Minibinder design against a bacterial mannose-6-phosphate isomerase

The target was a bacterial mannose-6-phosphate isomerase, possibly a single domain of it, and the binder was a helical protein of 93 residues.

Target: MTINTELEIGHRPWGRYEVLSVKEGYKVKRIIVVPKGKLSLQLHQYRSEHWVVVAGEAAVTNGEETLILTVNQSTYIPKQTKHRLENTTDHELVIIEVQLGSYLGEDDIVRYEDVYDRIGQNN

Starting design: GPSLVELVEMLLEAAKKGDLDGIEKAFDMIADKLENSPNPDKYDEMFILMHKFRAALLEAKKNKGKDPKKVEEAKQKMIAVAKQMLAEAKRLQ

The site on the target comprised strand residues I9, H11, R12 and Y17, loop residues P13 to G15, V34 to G37, R111, Y112 and R118, and helical residues E113 and Y116.

All structures, and all judgments of whether binding rose, fell or held, were computed rather than measured. Each mutant was made from the best design so far, called the parent, and compared with it. Edits always refer to the binder.

The first mutant carried E24Q in helix 2. The starting design had no reliably placed binding mode, so E24 had no known partner. The mutant was predicted to bind about as strongly as the parent, which was kept. Removing the charge left the placement just as uncertain.

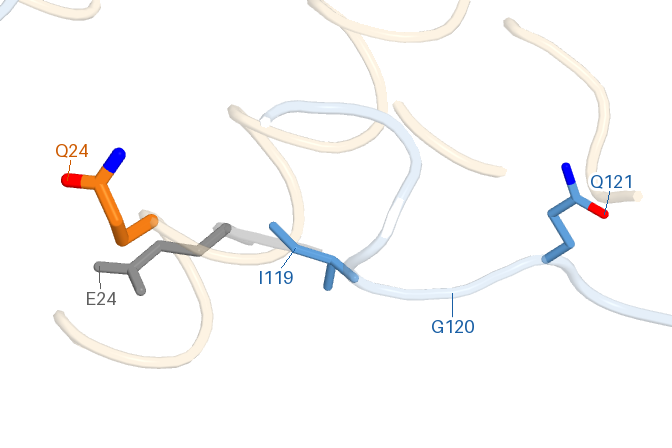
E24Q near target I119, G120 and Q121, with the old side chain in gray, the new one in orange and the target's residues in blue. Only one of the repeated predictions is pictured each time, with dashes for its possible hydrogen bonds; the text follows the consensus of the predictions, so the two can differ.

The next mutant combined D28A in helix 2 with H51G in helix 3, neither position having defined contacts. With these edits, predicted binding was weakened. The binder still did not settle on the target. Glycine can destabilize a helix, but the two edits could not be judged separately.

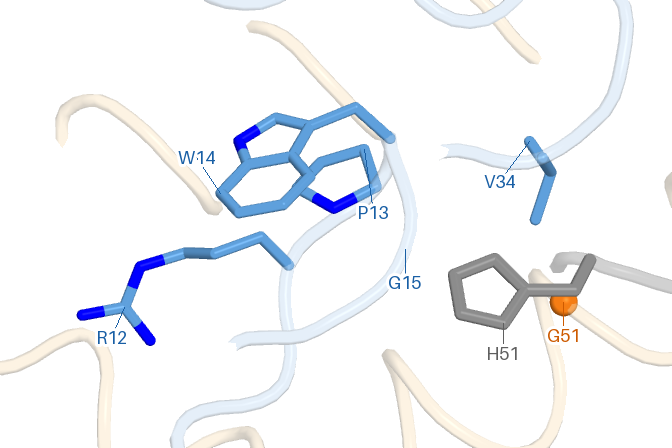
H51G with target R12 to G15 and V34.

D28Y replaced the same aspartate with a large aromatic residue. The swap gave a weaker binder in the model. Again no dependable arrangement emerged, so there were no contacts to explain the loss.

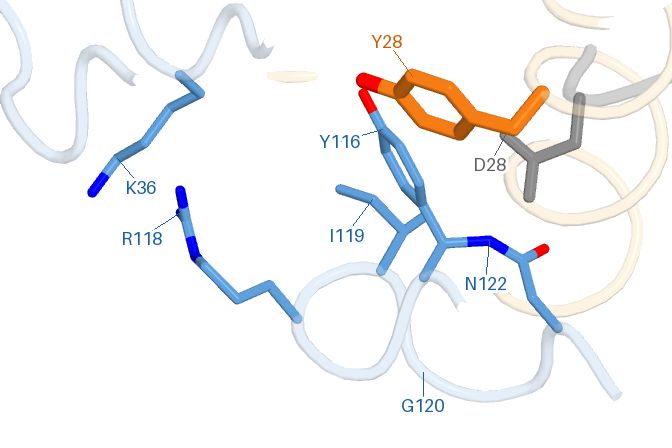
D28Y with target K36, Y116 and R118.

F47M exchanged a helix 3 ring, with no assignable partner, for a flexible chain. Predicted recognition of the target was poorer than in the parent. The complex remained ill-defined, leaving the cause open.

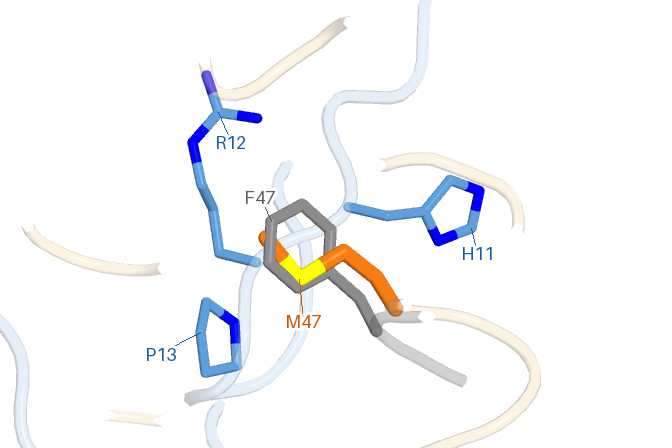
F47M with target H11, R12 and P13.

D32W put tryptophan in place of a helix 2 aspartate that likewise had no defined contacts. This mutant was predicted to bind far more strongly and became the parent. The binder now took up a definite position, with W32 lying against target Y112 and E113. The broad indole ring probably supplied an anchoring surface that a small, charged aspartate could not.

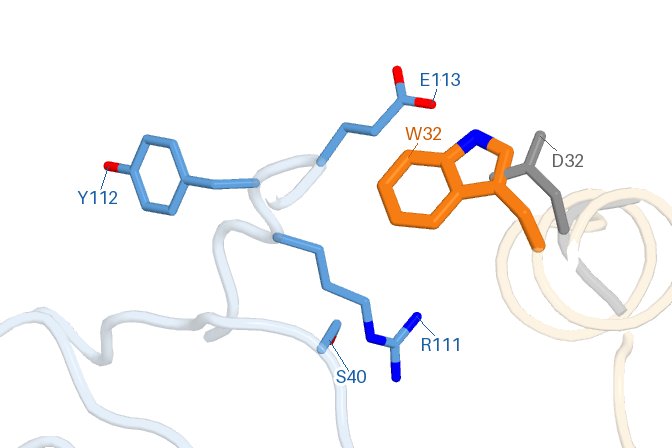
D32W with target S40, R111, Y112 and E113.

P40A changed a helix 3 proline that rested against target R12. Modelled binding was weakened. Alanine only grazed R12, and the binder also lost the salt bridge from D41 to that arginine and the contact of I48 with target H11. The rigid proline may have helped hold this end of the helix in position.

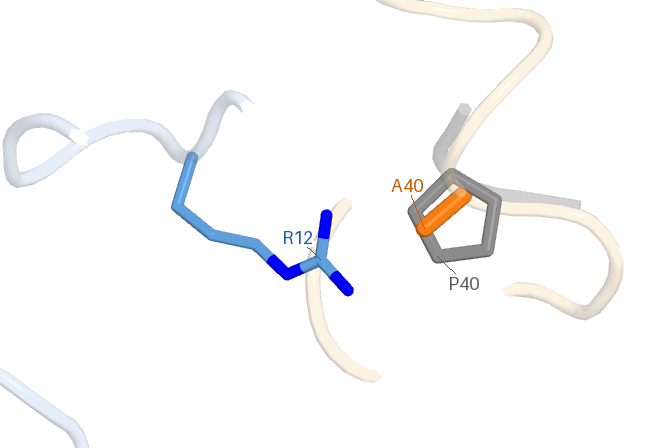
P40A with target R12.

F27W and I48Q came together. F27, in helix 2, had no lasting contact, while I48, in helix 3, lay against target H11. The pair produced a stronger predicted binder, which became the parent. W27 reached target P13, Q48 kept the H11 contact, and binder H51 gained a hydrogen bond to the P13 backbone. Tryptophan stacks well on proline and glutamine suits a polar histidine, so either edit could have contributed.

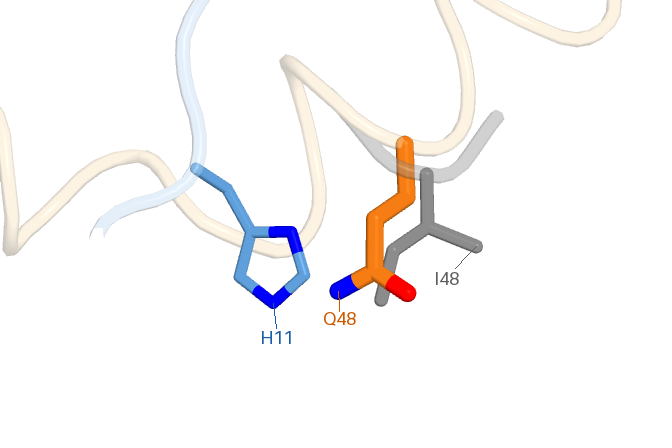
I48Q with target H11.

E24L was paired with D41M. E24 had no regular partner, and D41, in helix 3, formed a salt bridge with target R12. Computed recognition was far poorer than in the parent. The binder shifted, L24 found no partner, and M41 lay on target G10 instead of pairing with R12. Losing the charge pair was a plausible cause, though E24L might have shared in it.

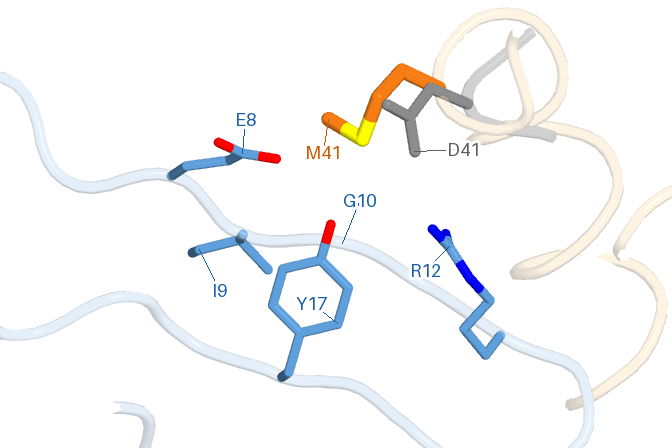
D41M with target E8, I9, G10, R12 and Y17.

H51W enlarged a histidine that sat against target G15 and hydrogen-bonded to the backbone of R12, P13 and G15. The mutant was expected to bind less strongly than the parent. W51 spread over target H11, P13, G15 and R16, keeping only the hydrogen bond to R12. Wider contact did not help, perhaps because the ring was too bulky for a place so close to the target's backbone.

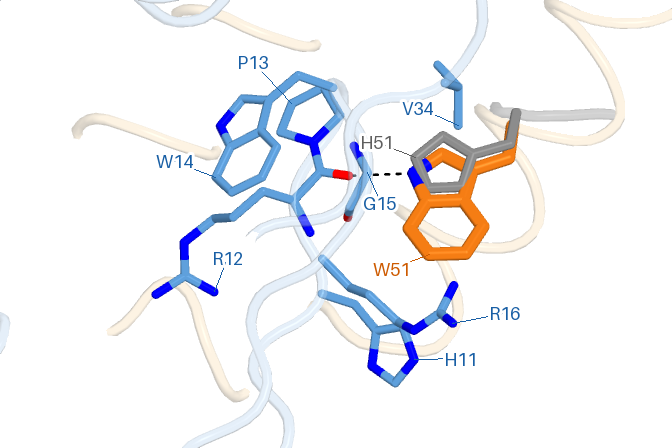
H51W with target H11 to R16 and V34.

F47L altered a phenylalanine that now covered target H11, R12 and P13. On its introduction, predicted binding fell sharply. Leucine touched the same residues, but binder D44 and Q48 came away from H11, and H51 lost its hydrogen bond to P13. The flat ring seemed to seat the surrounding helix in a way leucine could not, consistent with the earlier result for methionine.

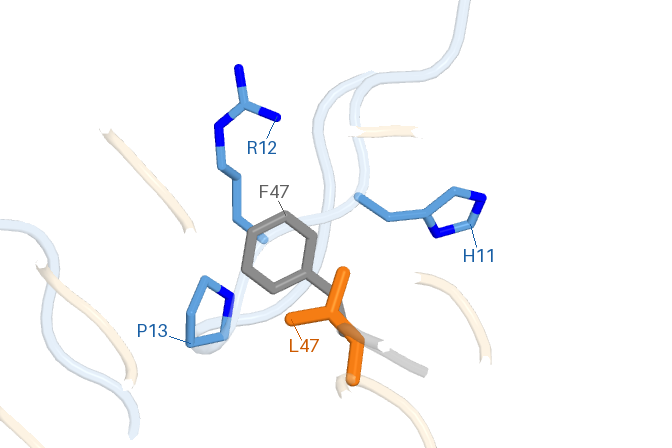
F47L with target H11, R12 and P13.

D21H changed a helix 2 aspartate that only brushed N122 and N123 at the target's C-terminus. With this swap the design was predicted to bind much like the parent, which stayed in place. H21 made no persistent contact, suggesting that the encounter with the tail had mattered little.

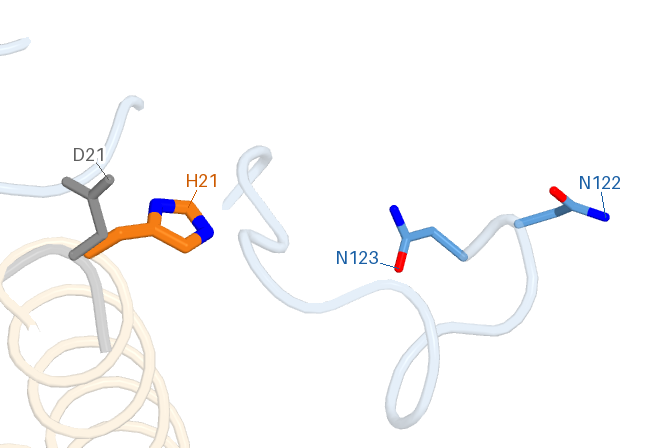
D21H with target N122 and N123.

L20Q made a polar residue of a helix 2 leucine that had no consistent contact with the target. Predicted recognition was about equal to the parent's, and the edit was not kept. Q20 also stayed clear of the target. The backbone of binder E35 gained a hydrogen bond to target R111, without evident benefit.

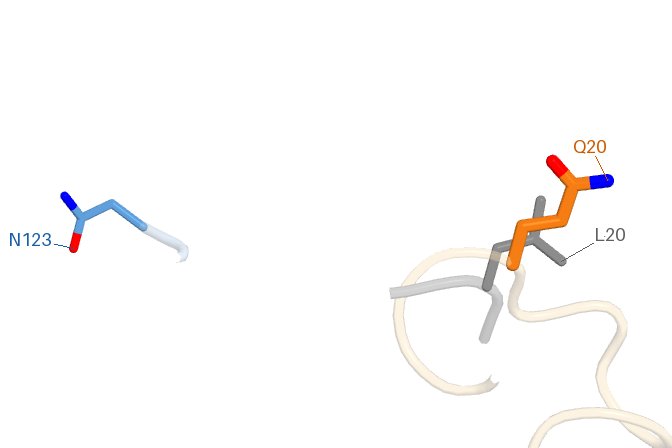
L20Q with target N123.

E24M was combined with P40K. E24 lacked a partner, and P40 touched target R12 only lightly in this parent. The mutant was computed to bind far less strongly, and it no longer had a well-defined position on the target. A lysine near R12 might have been repelled, and the proline's rigidity was gone, but neither edit was tested alone.

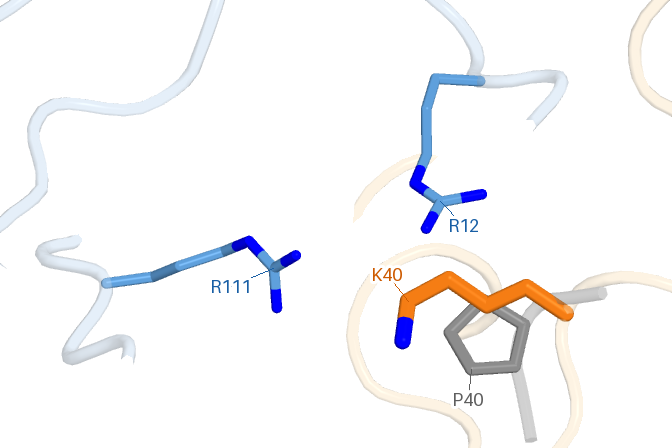
P40K with target R12 and R111.

A31F and L58Y each introduced an aromatic ring. A31, in helix 2, sat against target P13, and L58, in helix 3, against target P35 and K36. Together the edits greatly weakened predicted binding. The model could no longer place the binder reliably. Both positions already met the target, so crowding at either was a reasonable guess.

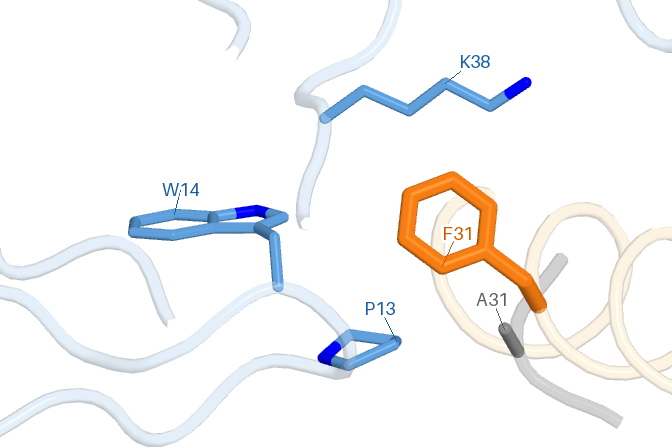
A31F with target P13, W14 and K38.

L58M on its own changed the leucine that lay on target P35 and K36. The swap yielded a weaker binder by prediction. Methionine kept K36 but lost P35, although the hydrogen bond from binder E35 to target R111 reappeared. Leucine's branched shape probably fitted this loop better.

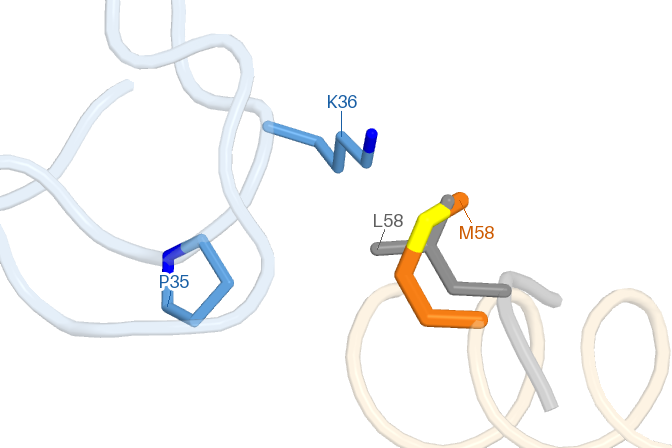
L58M with target P35 and K36.

L20H came with R54P. L20 made no regular contact, while R54, in helix 3, hydrogen-bonded to the backbone of target K36. Modelled recognition was poorer than in the parent. The binder moved and gained the E35 bond to target R111, H20 found no partner, and P54 merely rested on K36. Proline cannot donate a hydrogen bond and tends to kink a helix, making it the likelier, though unproven, cause.

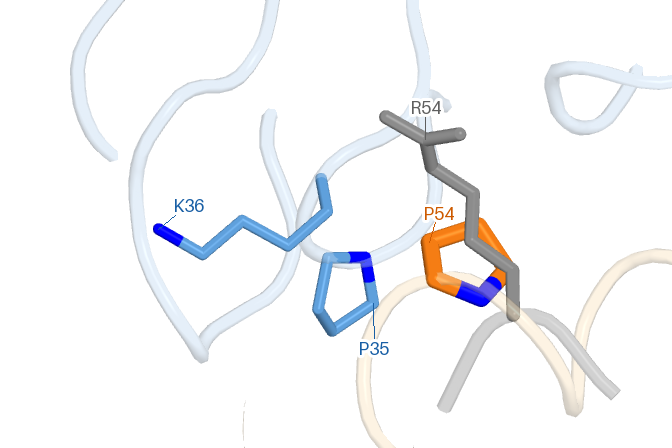
R54P with target P35 and K36, the old binder laid onto the new pose.

W27L shortened the side chain that lay on target P13. The mutant was predicted to bind less strongly than the parent. L27 had no stable contact, and binder L58 came off target K36. New contacts from binder D28 to target Y116 and from E35 to R111 did not compensate. Since phenylalanine had also missed P13, the position appeared to need tryptophan's reach.

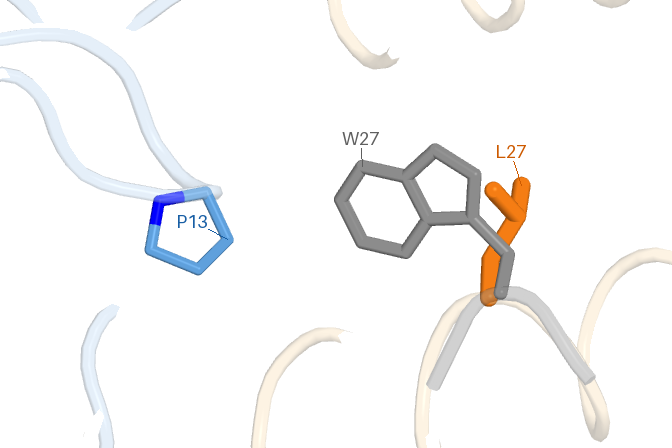
W27L with target P13.

H51V put a small, branched residue in place of the histidine that touched target G15 and hydrogen-bonded to the backbone of R12, P13 and G15. Predicted binding was greatly improved, and the mutant became the parent. The hydrogen bonds were gone, and the binder shifted, with V51 against target P13. Binder R54 now also packed against target K36, and E35 bonded to R111. A compact nonpolar group probably allowed a snugger fit than histidine or tryptophan, while offering surface that glycine lacked. The E35 bond was unlikely to explain the gain, having also appeared in neutral and weaker mutants.

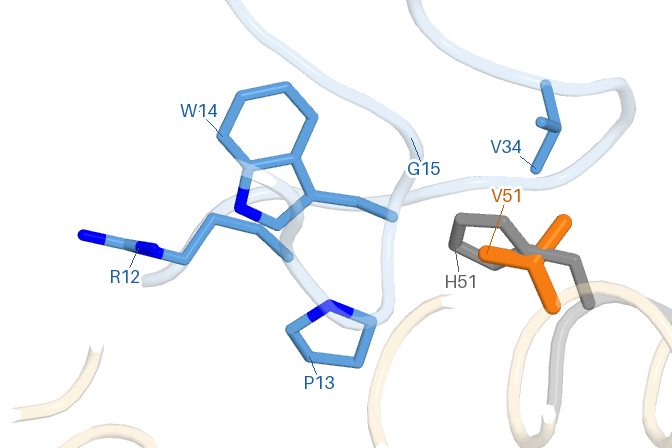
H51V with target R12 to G15 and V34.

This was the best design overall. It carried F27W, D32W, I48Q and H51V, had a confidently modelled interface, and was predicted to bind far better than the starting design.

Final design: GPSLVELVEMLLEAAKKGDLDGIEKAWDMIAWKLENSPNPDKYDEMFQLMVKFRAALLEAKKNKGKDPKKVEEAKQKMIAVAKQMLAEAKRLQ

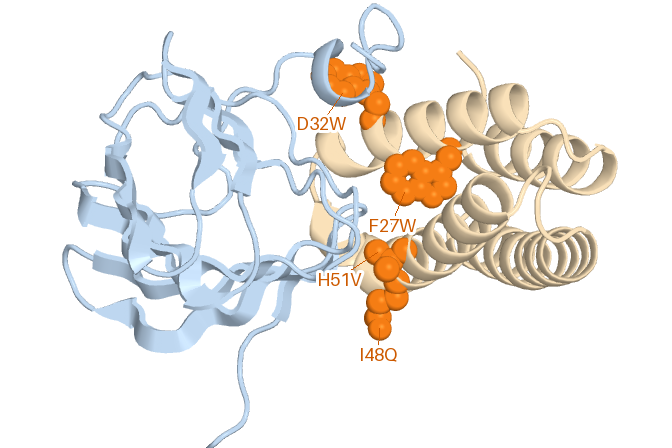
The whole final complex, with the target in pale blue, the binder in pale orange and the side chains that differ from the start as orange spheres.

The predictions favored a binder that enclosed target P13 with nonpolar side chains of well-matched size: tryptophan at 27, alanine at 31, phenylalanine at 47 and valine at 51. They also favored tryptophan at 32, lying across target R111, Y112 and E113, where it had first given the binder a definite position.

Around these, the best model paired acids with the target's arginines: binder D28 with R118, E35 with R111 and D41 with R12. Binder D28 also touched target Y116, while D44 and Q48 met target H11. At target K36, the preferred residues were arginine at 54, bonding to the backbone, and leucine at 58. Binder positions 20, 21 and 24 lay outside the interface, and single polar edits there made little difference.

The predictions argued against losing the ring at 47, shrinking W27, replacing P40 or L58, and putting a bulky ring at 51. On the less certain evidence of paired edits, they also disfavored removing the acid at 41, enlarging A31, and placing glycine at 51 or proline at 54.